User: The target is a nucleic acid/nucleotide deaminase domain-containing protein from Streptomycetaceae: MAGTTPVLVHNCNGQIDYNSTDLSHAAYKARFKAGVSPGRNVAAARVDGLDEPVIGFSKGGGYHSENHILDQLAEKGIDPSRITELYSERQPCSKCGPLLDSVLSPGTPVSWSVPWGDNAIINRGSNELLRQMIAAAGGR

The starting design is a 64-residue minibinder: MDFLVSKTEILVSEFTNRRDLEIFYKAVMRVVRRILSSSYSSSDRERTIRKLEKIFERKLKELQ

Where do they meet?

Advisor: The target offers a helical stretch from I121 to A136, flanked by loops carrying Q15 to Y18, P115 and N119. The binder's first helix and following loop cover the target's I121, I122, R124 and E128. Its second helix runs from the target's N119 past P115 and L129 to M133 and D17. Every structure and outcome here comes from computer prediction, with no binding measured.

User: What does R34Q, in the binder's second helix, do?

Advisor: It is expected to help. The arginine only rests against the target's D17. Glutamine keeps that contact and adds a hydrogen bond to the backbone of the target's Y18, so the shorter, neutral amide may fit this loop better. This mutant becomes the working design.

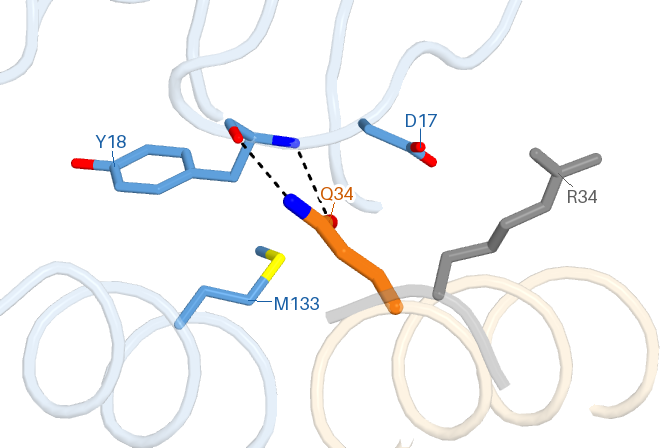
R34Q is shown near the target's D17, Y18 and M133, with the old side chain gray, the new one orange and target residues blue. Only one of the repeated predictions is pictured each time, with dashes for its possible hydrogen bonds; the text follows the consensus of the predictions, so the two can differ.

User: What about R30T/V31L, in the same helix?

Advisor: That pair is expected to hurt badly. R30 lies against the target's Q15 and I16 and forms a salt bridge with D17, whereas threonine reaches only Q15. V31 touches the target's L129 and M133, leucine only M133. The binder's L11 also loses the target's I121. The missing salt bridge is a plausible cause, but either mutation could be responsible. Neither is kept.

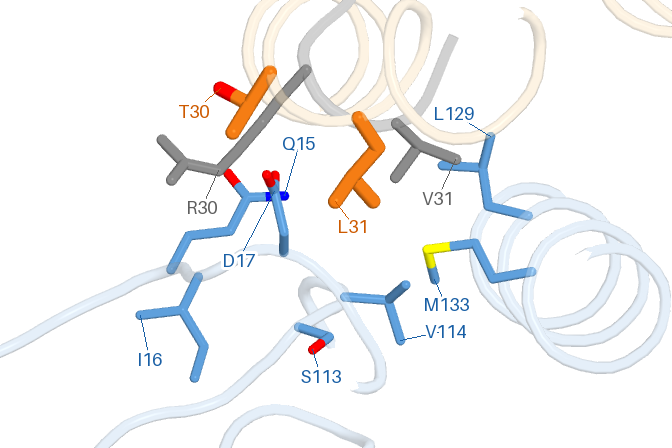
R30T/V31L is shown with the target's Q15, I16, D17, L129 and M133.

User: And E46R, in the third helix?

Advisor: It is expected to make little difference. Neither side chain has a lasting contact with the target, which probably explains why reversing the charge goes unnoticed. The working design keeps E46.

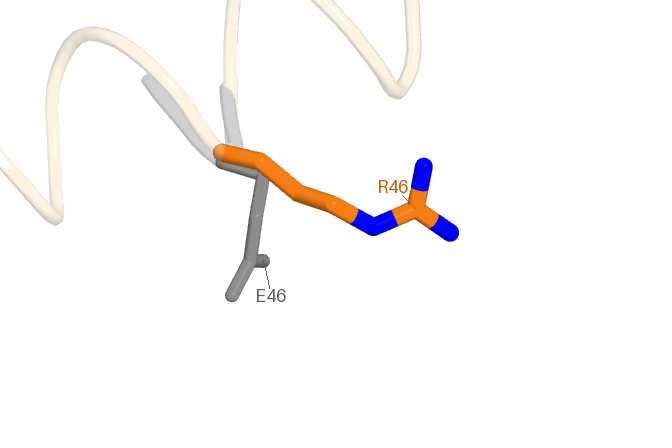
E46R is shown with no target residue near enough to draw.

User: How does L11F, in the first helix, fare?

Advisor: No real change is expected. Leucine sits against the target's I121 and R124, and the larger ring extends to G125 and E128 too. Meanwhile the binder's I35 loses the target's M133. Covering more surface here brings no net gain, and L11 stays.

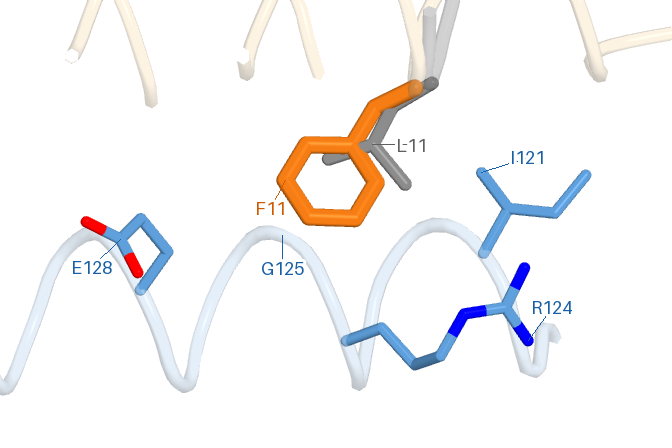
L11F is shown with the target's I121, R124, G125 and E128.

User: What if it is L11F/V28S?

Advisor: This mutant is expected to hurt a great deal. F11 now meets the target's R124 and G125 but misses I121, and the small, polar S28 only grazes the target's L129, which valine leans on. The binder's A27 gains a backbone hydrogen bond to the target's Q15, but D20 and I23 both lose the target's I122, and I23 loses P115. Since L11F alone is neutral, the cost seems to come from V28S or the combination. Both are set aside.

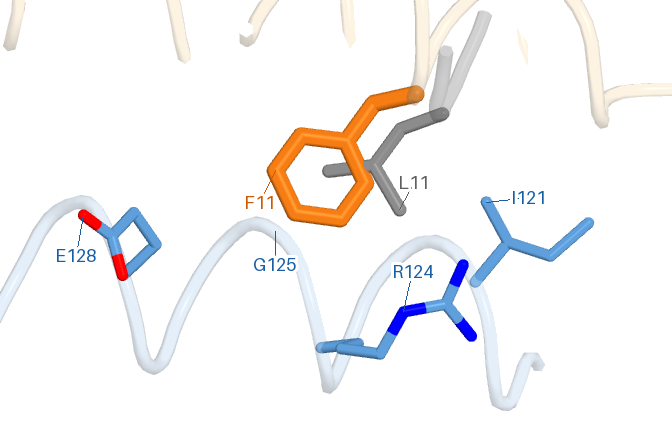
L11F, from the double mutant, is shown with the target's I121, R124, G125 and E128.

User: What happens with E14W/A27Y?

Advisor: It is expected to hurt severely. In the first helix, tryptophan keeps E14's contact with the target's I121 but cannot make its salt bridge to R124. In the second, alanine touches the target's P115, while tyrosine adds W112 and Q15, including a backbone hydrogen bond to Q15. The binder's D20 and I23 again lose the target's I122, and I23 loses P115. Two bulky rings may shift the binder, though their effects cannot be separated. The working design stands.

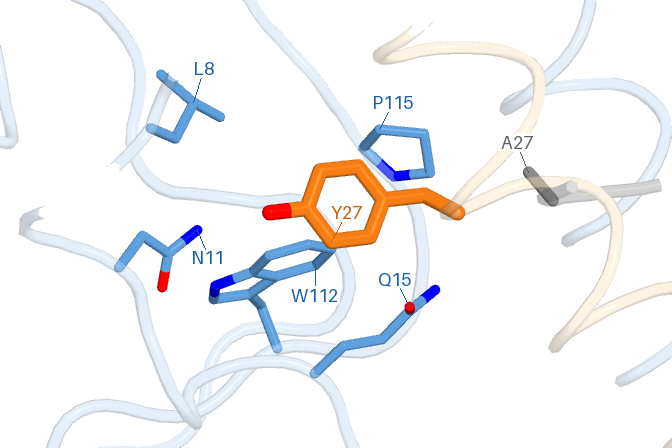
A27Y is shown with the target's Q15, W112 and P115.

User: And V28S/I35L, both in the second helix?

Advisor: Together they are expected to help. S28 again has little contact with the target's L129, and L35 holds the target's Q132 and M133 while giving up isoleucine's contact with A136. The gains lie elsewhere: the binder's F24 reaches the target's L129, A27 makes a backbone hydrogen bond to Q15, and Q34 settles against Y18. The binder's I23 lets go of the target's P115 and I122.

The helix may be reseating slightly, and neither mutation can take sole credit. Evidently S28 is not harmful in every setting. The working design is now R34Q/V28S/I35L.

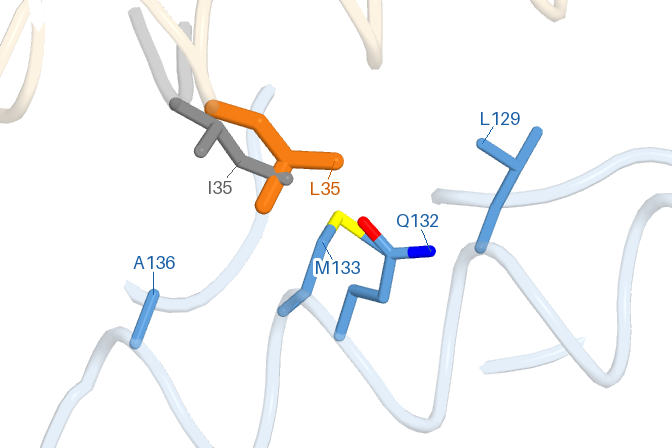
I35L is shown with the target's L129, Q132, M133 and A136.

User: What does V31D do to that design?

Advisor: It is expected to leave things about level. Valine touches the target's L129 and M133. Aspartate keeps M133, loses L129 and hydrogen bonds to the target's Q15. That bond may offset the cost of placing a charge beside hydrophobic residues. V31 is retained.

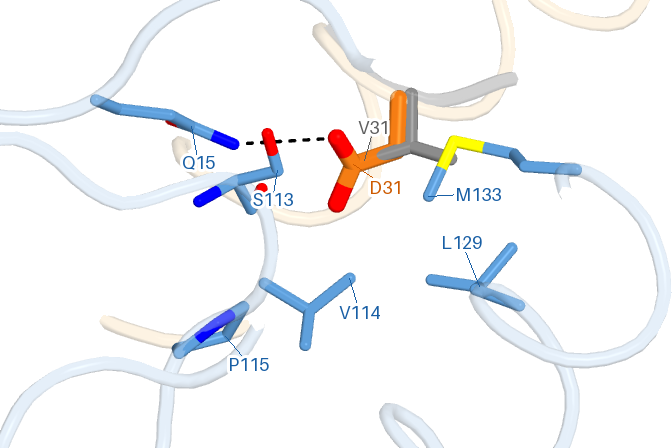
V31D is shown with the target's Q15, L129 and M133.

User: How about F24S, earlier in that helix?

Advisor: That is expected to hurt. The phenyl ring spans the target's I122, G125 and L129, while serine hardly reaches even I122. The binder's I23 regains the target's I122, but L11 loses R124. Glycine leaves an opening on a helix surface that a large side chain can fill, and serine is probably too small. F24 stays.

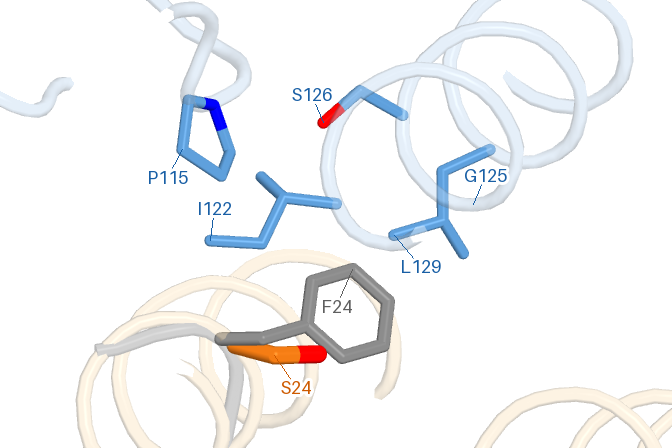
F24S is shown with the target's I122, G125 and L129.

User: And F15L, in the loop after the first helix?

Advisor: It is expected to hurt. Phenylalanine covers the target's I121 and I122, leucine just I121. The binder's F24 also loses the target's I122 and L129, although I23 picks up I122. Leucine is still hydrophobic, so the ring's size and shape seem to matter, perhaps partly by positioning F24. The mutation is dropped.

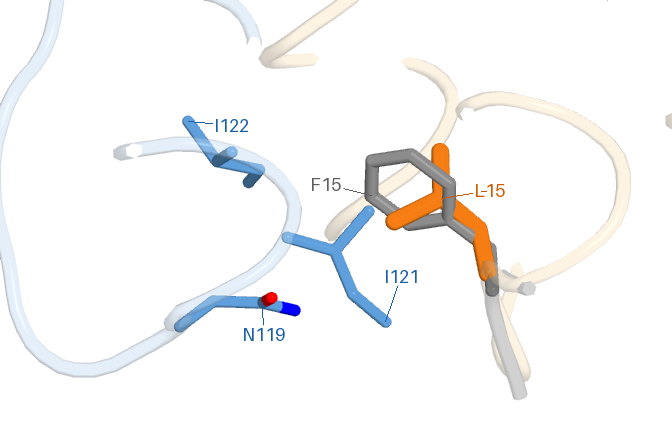
F15L is shown with the target's N119, I121 and I122.

User: What about K7F/F15L?

Advisor: This pair is expected to hurt as well. In the first helix, F7 trades lysine's salt bridge with the target's E128 for packing against G125 and E128, and L15 again reaches only I121. The binder's F3 and I23 gain the target's E128 and I122 respectively, while F24 loses L129 and R30 loses I16. F15L is unfavorable alone, so all this shows is that K7F fails to rescue it. Neither is carried forward.

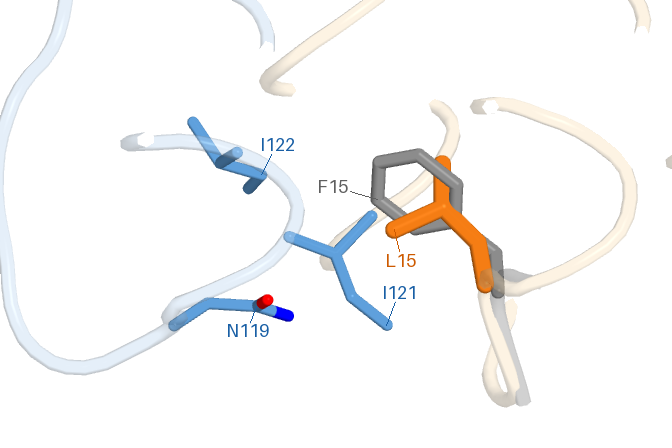
F15L is shown with the target's N119, I121 and I122, with the old binder overlaid on the new pose.

User: What does A27K do?

Advisor: Little change is expected. Lysine preserves alanine's backbone hydrogen bond to the target's Q15 and its contact with P115, and adds packing against Q15 and W112. The binder's R30 gains a hydrogen bond to the backbone of that Q15, but F24 loses the target's L129. There appears to be room for a long, flexible side chain, without net benefit. A27 remains.

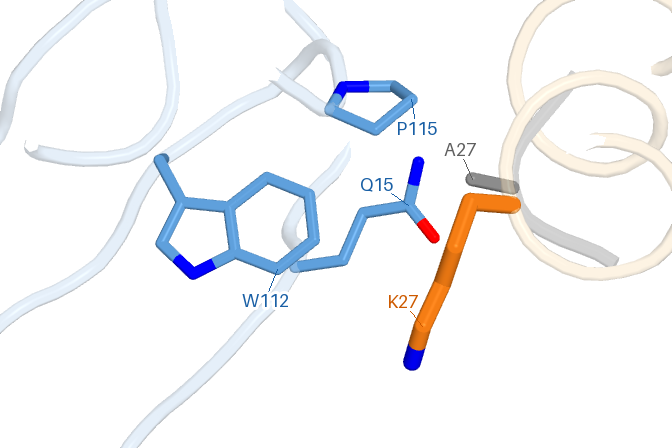
A27K is shown with the target's Q15, W112 and P115.

User: And Q34R, restoring the original residue?

Advisor: The reversal is expected to be roughly neutral. Arginine keeps the target's D17 but loses both the packing and the backbone hydrogen bond with Y18, and the binder's R30 loses the target's I16. The contacts do not explain why this costs so little. Glutamine's earlier advantage may depend on the residues around it, which now include S28 and L35. The working design keeps Q34.

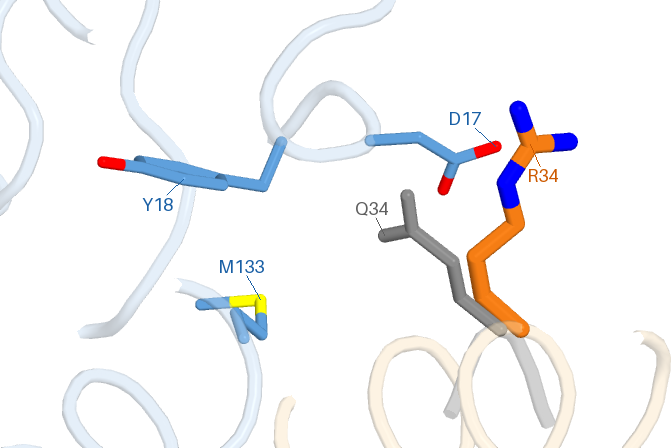
Q34R is shown with the target's D17, Y18 and M133.

User: How does V31Y fare?

Advisor: It is expected to hurt heavily. Valine fits against the target's L129 and M133, but with tyrosine the binder has no reliably predicted placement, so new contacts cannot be described. Since the small aspartate is tolerated, bulk is a likelier problem than polarity. V31 stays.

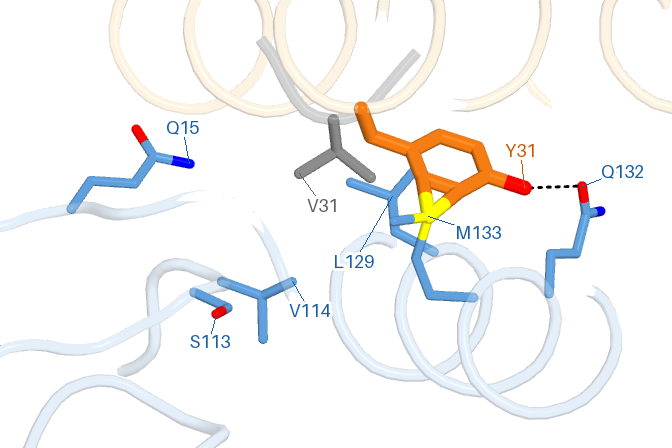
V31Y is shown with the target's Q15, L129 and M133.

User: What about L11V/F24Q?

Advisor: It is expected to hurt substantially. V11 touches the target's G125 in place of leucine's I121 and R124. Q24 only skims the target's I122, G125 and L129, where the ring sits firmly, along with P115 and S126. The binder's D20 also stops packing against the target's N119. Losing the ring fits the F24S result, but L11V may contribute too. The working design is unchanged.

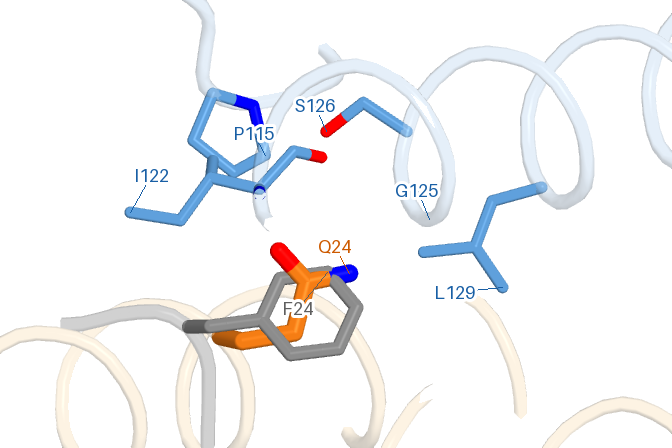
F24Q is shown with the target's P115, I122, G125, S126 and L129.

User: And E14Q, in the first helix?

Advisor: It is expected to make no appreciable difference. Glutamine still lies against the target's I121 and replaces the salt bridge to R124 with a hydrogen bond. The binder's K7 gains packing against the target's E128, while L11 loses R124. A neutral polar partner seems sufficient for this arginine. E14 is kept.

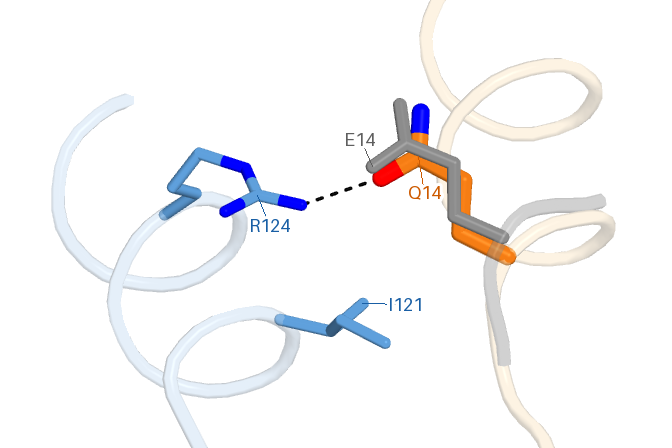
E14Q is shown with the target's I121 and R124.

User: What does E14M/F15H do?

Advisor: That mutant is expected to hurt sharply. Methionine touches the target's I121 and R124 without glutamate's salt bridge. Histidine, smaller and more polar than phenylalanine, keeps the target's I121 but loses I122. The binder's L11 loses the target's I121, and F24 loses I122 and L129, although K26 gains C12. The pattern resembles F15L, which suggests a role for F15H without clearing E14M. Neither is adopted.

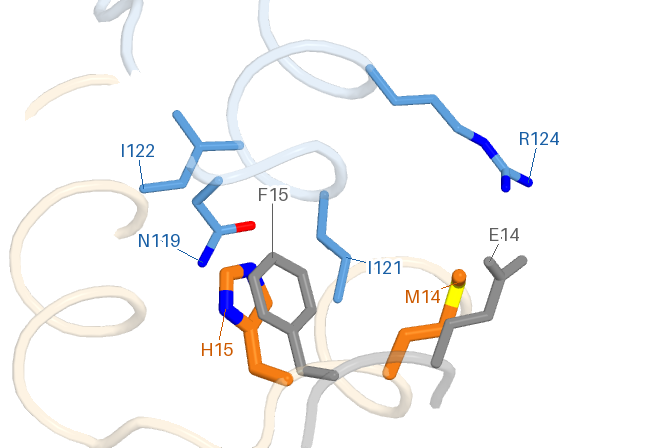
E14M/F15H is shown with the target's N119, I121, I122 and R124.

User: Which design comes out best overall?

Advisor: The working design with V28S/R34Q/I35L, which is predicted to improve on the start and has a confidently modelled interface.

Its sequence is: MDFLVSKTEILVSEFTNRRDLEIFYKASMRVVRQLLSSSYSSSDRERTIRKLEKIFERKLKELQ

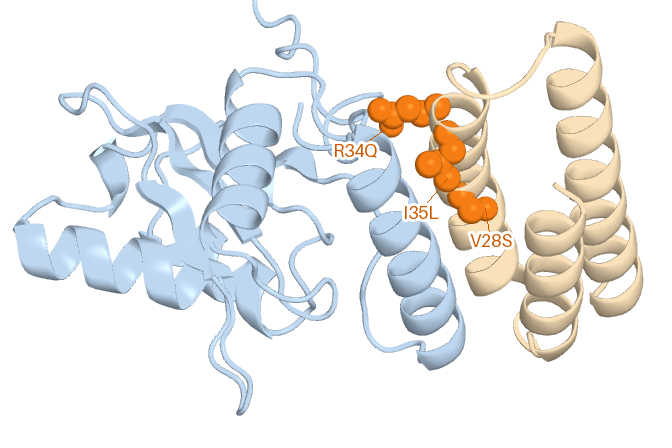
The final complex is shown with the target pale blue, the binder pale orange and the side chains that differ from the start as orange spheres.

User: So what does this target want from a binder?

Advisor: The predictions favor hydrophobic cover over the target's I121, I122, G125 and L129. The binder's F15 and F24 provide the clearest support, with leucine or phenylalanine at 11 alongside. Against the target's M133, they favor a compact residue at binder position 31 and accept leucine at 35, which helps in combination with S28.

Polar partners surround that patch. The binder's K7 pairs with the target's E128, E14 with R124, D20 with N119, R30 with D17, and Q34 with the backbone of Y18. Glutamine serves about equally at 14, as does arginine at 34 in the final design. The value of K7, D20 and R30 is never tested in isolation.

The predictions argue against smaller or more polar replacements for F15 and F24, against a bulky ring at 31, and against assuming that a mutation behaves the same way in every combination. Extra contacts at 11 or 27 bring no expected gain by themselves.